Interface edits in an antibody Fv against the methylaspartate mutase sigma subunit

The binder covers a helical face and the adjoining loops of the methylaspartate mutase sigma subunit from Bacteroidota. The helix offers aromatic and aliphatic side chains with glutamates at one end, while the loops add small and polar residues. Nothing here has been made or assayed, and all structures and binding outcomes are computed.

Target sequence: MKALALLTTVPSDAHNWNLIFMQLLLEENGFTVINLGPCVPYDLLASACLKHNPDVVVVSTINGHGFIEGKALITETRKVPGLADTPFFIGGKLSTDATLSHLYAVELELAGYRKAFNGGDGLPDFLQQLEQIKSRKTTLSVLPPPR

Starting binder: VH: QVQLQQSGPGLVKPSGTLSLTCAVSGASISSFSLSSWVRQSPGRGLEWIGGIFNSRYTKYSPSLKSRVTMSVDQPKNQFSLHLTSVTAADTAVYYCARPDEDPEYWGQGTLVTVSS VL: DIQLTQSPSSLSVSVGDRVTITCRASQAIYKMLAWYQQKPGKAPKLLLYAADKLQSGVPSRFSGSGSGTDFTLTISSLQPEDFATYYCQHIYKHMFFGGGTKVEIK

Folding the sequences together gives this model.
């Protein structure tokens, strides 16, 4: 059974095509994808996570609000019972100031993201992280499935 | 500021190949998230033909997949459409586009007639 | 493939009327739906994206709703420039357009 990725963005990001690109990338790497589309409210994200129980959540954003809204996103999501340990990745344009993006990525990881990536330079590391998610799924499928 | 300018013949013989080019000005095509083609004929509404996503993934409409090829020429800042084995059913106005985002970009449209 | 069914296929209406056009997807597409306006001889023009977000420069009389399979476009008070054909469109996996709704003067 393929690993399931839930693909989303922050509420203020209206871009479509980066999400379609990310969906195609995830599918090429062996994931089944549920794509929530642009402008996703935090409560829609939380309800979709509970409904689908994804192996990973991928937050892709390019409007420069990734740090501010990404931090609020993970803070609100981790308050939801059942979502405390779900792996979340965030990537894209975290802020309009590229010189601070590394620091913002560190802050996002401290806030609860498994990994934060800044720009396209993070793609090799992202693909490696996806392999780790798939490896854990394979290991768990030899044991009784979790709920 | 960004403009899509289409070029290519407006008349194509049956069984021939329809070829159109879309030149991008005001931005690099490498920065485009999607380079796509859409067509419209009197007997059908708007029909997606295909698109190239971030110069990495190419997707074609299932109904046209066997006859369509798209490509990017980064040095010329252009992308192209080729549709083979055309019939009268392929007579339509063809648009290149980056739709569904603000700002959206559309070419001026090219009427291609398939006729002897 | 995800099918989009628009209704009605055409409307005869008067200036000032409230117009509602519906679009139904054969499976859930969440907020991945756009609405286009097209006038004869012109390229389609984006009105709404993400089901309910207004494109820049589009008048506030246009609105949209929906987040699953059932979507609506509403024109609160039709203006003379609003006589056109309207298409819904999704981009989930492939880009597909609905069949269109022609809004005509009665």
């Amino acid at each position: 059974m393929k690993a399931l990725a839930l693909l989303t963005t922050v509420p203020s990001d209206a871009h479509n095509w980066n999400l379609i690109f990310m969906q195609l990338l995830l599918e090429e790497n062996g994931f089944t994808v549920i794509n929530l589309g642009p402008c996703v409210p935090y409560d829609l994200l939380a309800s979709a996570c509970l409904k689908h129980n994804p192996d990973v959540v991928v937050v892709s954003t390019i409007n420069g609000h990734g740090f501010i809204e990404g931090k609020a996103l993970i803070t609100e999501t981790r308050k939801v019972p059942g979502l405390a340990d779900t792996p979340f990745f965030i990537g894209g344009k975290l802020s309009t100031d590229a010189t601070l993006s590394h620091l913002y990525a560190v802050e996002l990881e401290l806030a609860g993201y498994r990994k934060a990536f800044n720009g396209g330079d993070g793609l090799p590391d992202f693909l490696q992280q996806l392999e780790q998610i798939k490896s854990r799924k394979t290991t768990l499928s030899v044991l009784p499935p979790p709920r | 500021q960004v403009q899509l300018q289409q070029s290519g013949p407006g008349l194509v013989k049956p069984s021939g190949t329809l070829s159109l080019t879309c030149a991008v000005s005001g931005a690099s095509i490498s920065s485009f998230s999607l380079s796509s083609w859409v067509r419209q004929s009197p007997g059908r509404g708007l029909e997606w033909i295909g698109g190239i996503f971030n110069s990495r993934y190419t997707k074609y409409s299932p109904s046209l997949k066997s006859r369509v090829t798209m490509s990017v020429d980064q040095p010329k800042n252009q992308f192209s459409l080729h549709l083979t084995s055309v019939t009268a059913a392929d007579t339509a106005v063809y648009y290149c586009a980056r739709p569904d985002e603000d700002p959206e970009y559309w070419g001026q449209g090219t009427l291609v007639t398939v006729s002897s | 493939d995800i099918q989009l069914t628009q209704s009605p296929s055409s409307l005869s209406v008067s200036v000032g009327d409230r117009v509602t056009i519906t679009c139904r997807a054969s499976q859930a597409i969440y907020k991945m739906l756009a609405w286009y306006q097209q006038k004869p001889g012109k390229a389609p023009k984006l009105l709404l994206y993400a089901a309910d977000k207004l494109q820049s420069g589009v008048p506030s009389r246009f609105s949209g709703s929906g987040s699953g399979t059932d979507f609506t476009l509403t024109i609160s008070s039709l203006q003379p420039e609003d006589f056109a054909t309207y298409y819904c469109q999704h981009i989930y996996k492939h880009m597909f357009f609905g069949g269109g709704t022609k809004v005509e003067i009665k």

Binder residues are marked VH or VL and numbered sequentially along each chain. The starting design is the first running best.

1. VH Asn54Asp + VL Tyr49Leu + VL Ala50Val versus the running best in predicted binding: a large advantage to the running best. Before the edits, VH Asn54 lies against target Phe21, VL Tyr49 against target Ala14 and VL Ala50 against target Pro38. The variant cannot be placed reliably, so there are no new contacts to read and no single edit to blame.

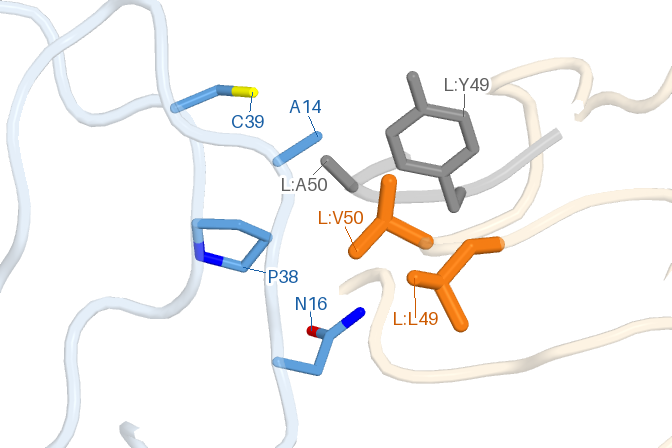
VL Tyr49Leu + Ala50Val, with old side chains in gray, new ones in orange and target Ala14, Asn16, Pro38 and Cys39 in blue. In every panel, a dashed line is a polar contact in that particular model; the text goes by what most predictions agree on, which may be fewer bonds.

2. The VH Tyr57Leu variant is assessed here, and its predicted binding is far weaker than that of the running best. This CDR-H2 tyrosine covers target Phe21, Leu24, Leu25 and Glu28, and hydrogen-bonds to that glutamate. Leucine gives no dependable pose, perhaps because it supplies hydrophobic surface without the ring or hydroxyl.

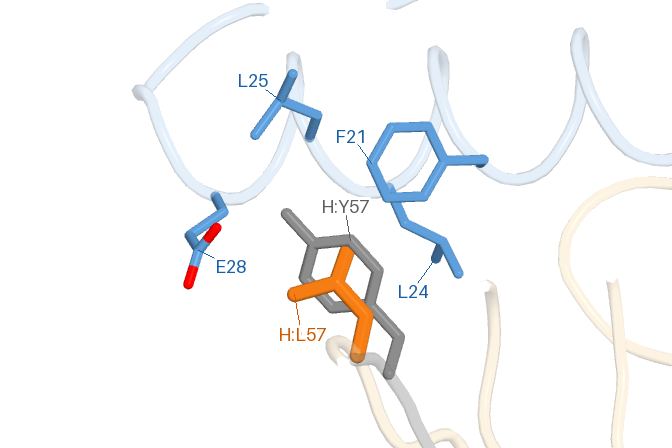
VH Tyr57Leu beside target Phe21, Leu24, Leu25 and Glu28.

3. Given VH Tyr57Lys, the variant is expected to fall short of the running best in binding. Lysine forms a salt bridge with target Glu28 but gives up the tyrosine's hydrophobic packing. VH Arg56 also loses its own bridge to Glu28, and VH Asn54 leaves target Phe21. The new charge appears merely to replace an existing ion pair.

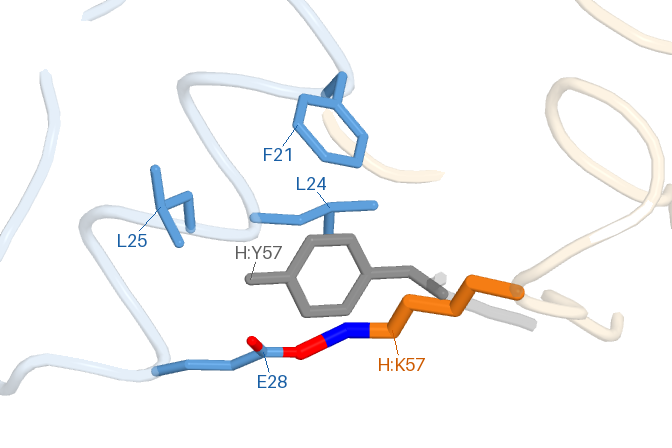
VH Tyr57Lys beside target Phe21, Leu24, Leu25 and Glu28.

4. For the binder carrying VH Tyr57Leu + VL Tyr92Arg + VL Lys93Arg, modelled association is strongly disfavored relative to the running best. In CDR-L3, VL Tyr92 originally rests on target Asn35, and VL Lys93 grazes target Gln23 and Glu27. No trustworthy pose emerges. Since VH Tyr57Leu is already very costly alone, this step says little about the arginines.

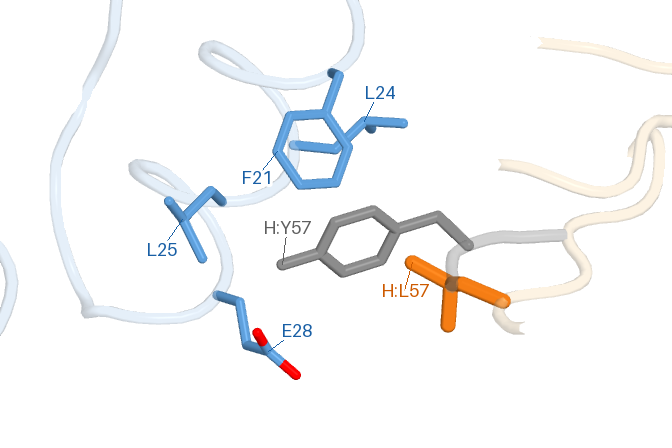
VH Tyr57Leu, with the variant overlaid on the earlier pose, near target Phe21, Leu24, Leu25 and Glu28.

5. VH Leu34Pro versus the running best in predicted binding: advantage to the variant. Both residues meet target Trp17 from CDR-H1, and the differences lie elsewhere. VH Phe32 gains packing on target Phe21 and VH Glu101 on target Asn16, while VH Ser33 leaves Trp17. Proline restricts the backbone and may hold the loop in a better-fitting shape. The edit is carried forward.

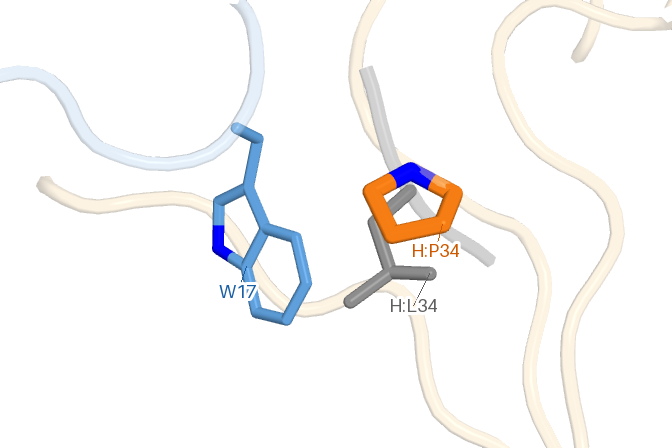
VH Leu34Pro beside target Trp17.

6. Next is VH Phe32Thr + VL Ile91Trp + VL Met95Ile, whose computed binding is far weaker than that of the running best. Beforehand, VH Phe32 touches target Phe21, VL Ile91 target Asn16 and Trp17, and VL Met95 target Ile20. The variant's placement is uncertain. Losing a ring or crowding the interface with tryptophan could matter, but neither effect is isolated.

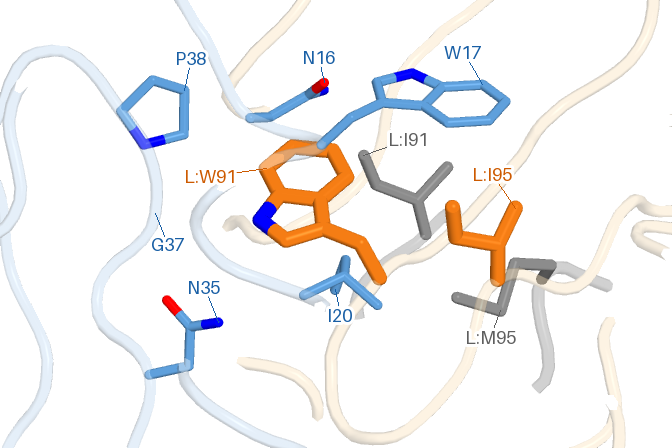
VL Ile91Trp + Met95Ile among target Asn16, Trp17, Ile20, Asn35, Gly37 and Pro38.

7. Given VH Tyr57Phe, the variant is expected to fall far short of the running best in binding. Only the hydroxyl is removed, yet the pose shifts, and the ring keeps target Phe21 while losing Leu24, Leu25 and Glu28. VH Phe53 moves from target Ile20 and Leu24 to Asn18 and Phe21. The hydrogen bond to Glu28 probably helps align CDR-H2 on the helix.

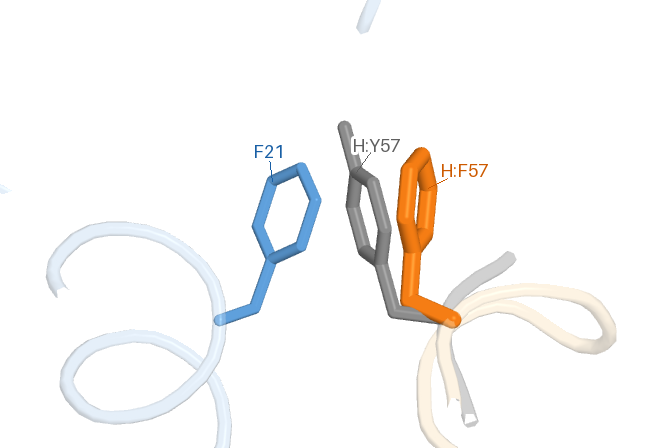
VH Tyr57Phe near target Phe21, with the old binder overlaid on the new pose.

8. For the binder carrying VH Tyr57Pro, predicted association is heavily disfavored relative to the running best. Proline makes no consistent target contact, and the pose shifts again, with VH Phe53 trading partners as in step 7. The likely cause is the loss of both aromatic packing and the link to target Glu28.

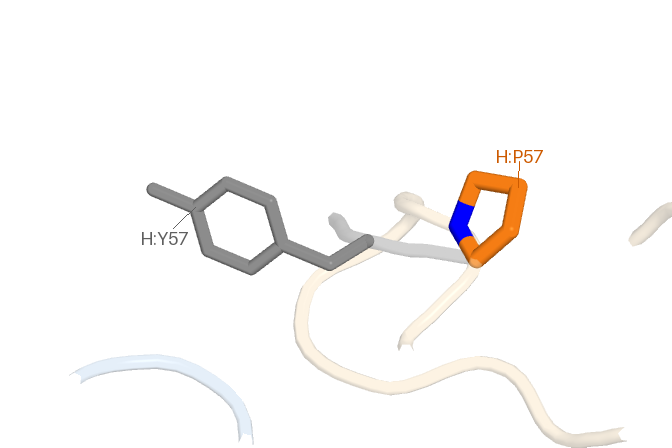
VH Tyr57Pro, with the old binder overlaid on the new pose and no target residue near enough to draw.

9. VL Met32Ser versus the running best in modelled binding: a large advantage to the running best. The CDR-L1 methionine reaches target Ile20, Asn35 and Gly37, whereas serine only brushes Leu36, Gly37 and Pro38. VH Tyr57 loses target Leu24, and VH Asp100 takes over from VH Glu101 at target His15 and the Asn16 backbone. Serine seems too short and polar to fill this space.

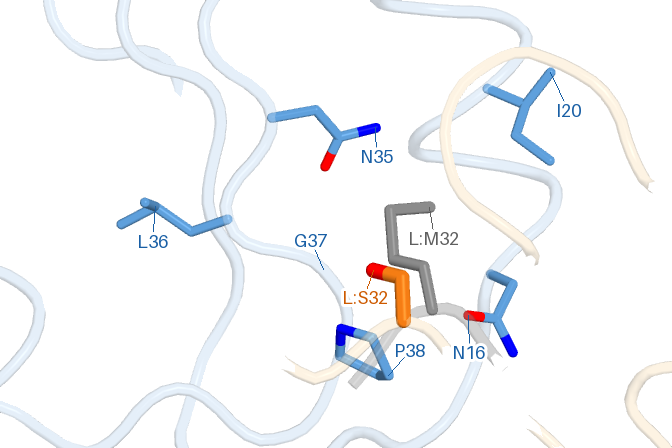
VL Met32Ser among target Asn16, Ile20, Asn35, Leu36, Gly37 and Pro38.

10. The variant here is VL Tyr92Leu, and its predicted binding is much weaker than that of the running best. The edit removes the ring lying against target Asn35. With no reliable pose for the variant, the contacts do not explain so large a loss.

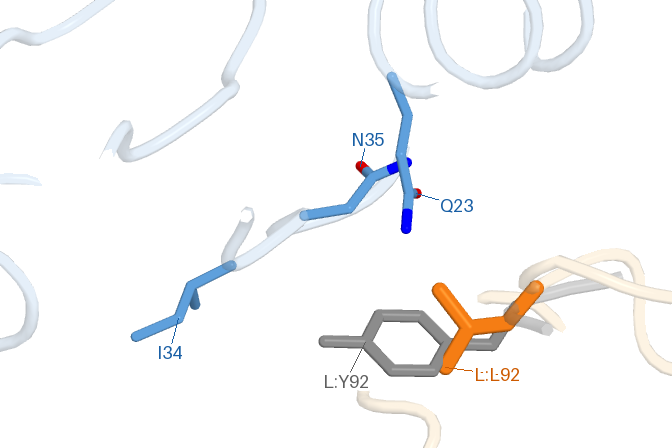
VL Tyr92Leu near target Gln23, Ile34 and Asn35.

11. Given VH Pro99Phe + Asp100Ser + Glu101Asp, the variant is expected to surpass the running best in binding. In CDR-H3, VH Phe99 meets target Trp17 as proline does, and VH position 100 remains marginal. VH Asp101 keeps the glutamate's packing on target His15 and Asn16 and its hydrogen bond to the Asn16 backbone. It loses the Trp17 packing and backbone bond but adds a hydrogen bond to the Asn16 side chain. Target Ile20 passes from VL Met32 to VL Ile91. Either the aromatic ring or the shorter acid could help, and all three edits are carried forward together.

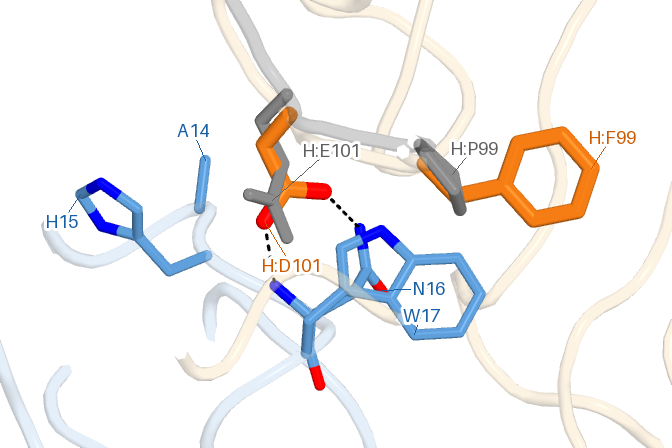
VH Pro99Phe + Glu101Asp beside target Ala14, His15, Asn16 and Trp17.

12. For the binder carrying VH Pro34Gln + Phe53Thr + Arg56Tyr, computed association is strongly disfavored relative to the running best. The edits replace the proline on target Trp17, the ring spanning target Trp17, Ile20 and Leu24, and the arginine that touches target Phe21 and pairs with Glu28. No credible pose results. Lost packing and lost charge may both contribute.

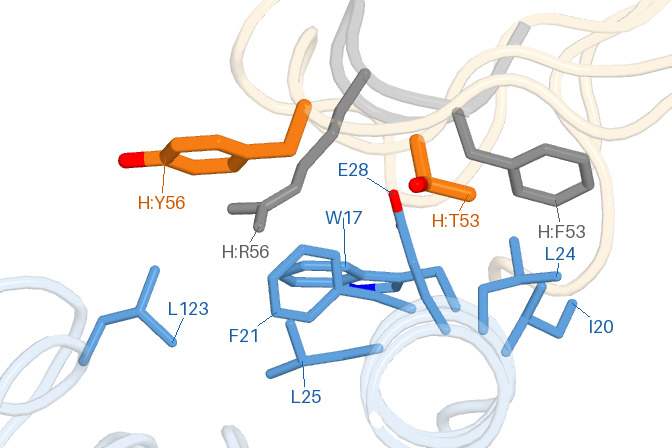
VH Phe53Thr + Arg56Tyr near target Trp17, Ile20, Phe21, Leu24, Leu25 and Glu28.

13. VH Pro34Leu + Arg56Phe + Phe99Leu versus the running best in predicted binding: a large advantage to the running best. The edits undo step 5, remove the charge facing target Glu28 and take a ring away from target Trp17. The binding mode is unresolved. Steps 12 and 13 both replace VH Pro34 and Arg56, so neither separates their roles.

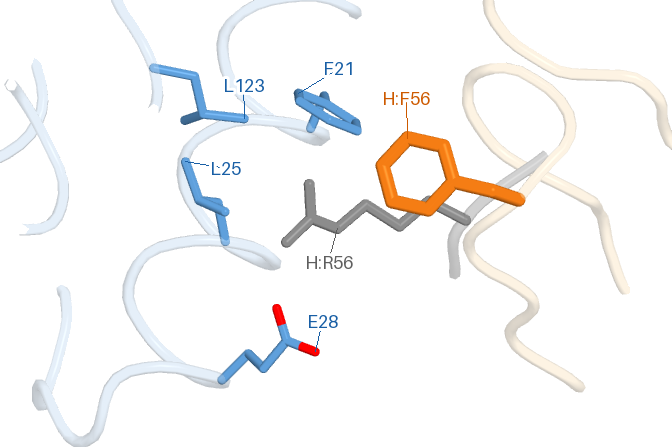
VH Arg56Phe, with the variant overlaid on the earlier pose, near target Phe21, Leu25, Glu28 and Leu123.

14. The VL Tyr92Gly variant is assessed here, and its predicted binding is stronger than that of the running best. Glycine gives up target Asn35 and only skims Trp17 and Ile20, and VL Ile91 loses Ile20. However, VL Lys93 now lies against target Leu24 and forms a salt bridge with Glu27. Glycine may permit a backbone shape that brings the lysine in, a freedom that tyrosine, leucine and arginine lack. The edit is kept.

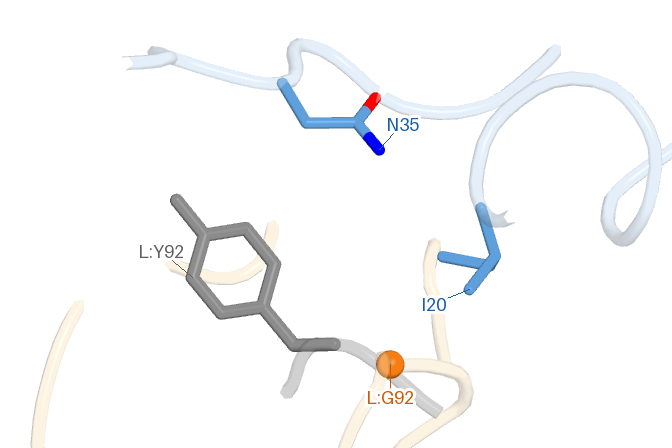
VL Tyr92Gly near target Ile20 and Asn35.

The overall best carries VH Leu34Pro + Pro99Phe + Asp100Ser + Glu101Asp and VL Tyr92Gly. It has a confidently modelled interface and is predicted to bind far better than the start.

Final binder: VH: QVQLQQSGPGLVKPSGTLSLTCAVSGASISSFSPSSWVRQSPGRGLEWIGGIFNSRYTKYSPSLKSRVTMSVDQPKNQFSLHLTSVTAADTAVYYCARFSDDPEYWGQGTLVTVSS VL: DIQLTQSPSSLSVSVGDRVTITCRASQAIYKMLAWYQQKPGKAPKLLLYAADKLQSGVPSRFSGSGSGTDFTLTISSLQPEDFATYYCQHIGKHMFFGGGTKVEIK

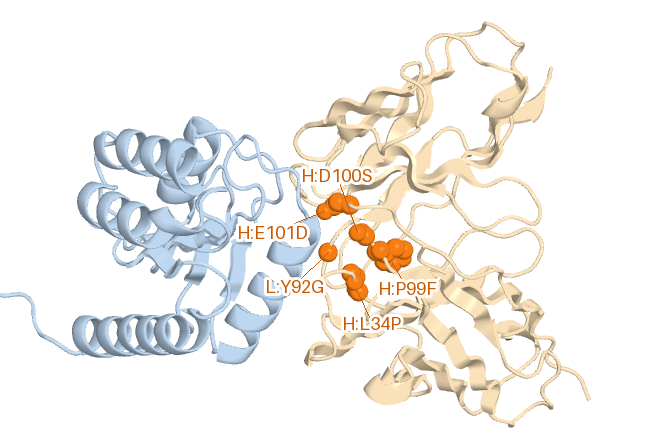
The whole final complex, with the target in pale blue, the binder in pale orange and side chains that differ from the start as orange spheres.

The predictions favor hydrophobic cover for the target helix, with polar partners at both ends. Target Trp17 is surrounded by VH Phe32, Pro34, Phe53 and Phe99 and by VL Ile91 and Met95. The clearest preference is tyrosine at VH 57, which both covers target Phe21, Leu24 and Leu25 and hydrogen-bonds to Glu28. At that acidic end, VH Arg56 pairs with target Glu28 and VL Lys93 with target Glu27. At the other end, VH Asp101 hydrogen-bonds to target Asn16. None of these charged residues is edited in isolation.

The predictions also favor methionine over serine at VL 32, beside the target's Asn35 and Gly37, and backbone-shaping residues in the loops: proline at VH 34 and glycine at VL 92. They argue against leucine at VL 92, and against giving up either the ring or the hydroxyl at VH 57, even in exchange for a salt bridge.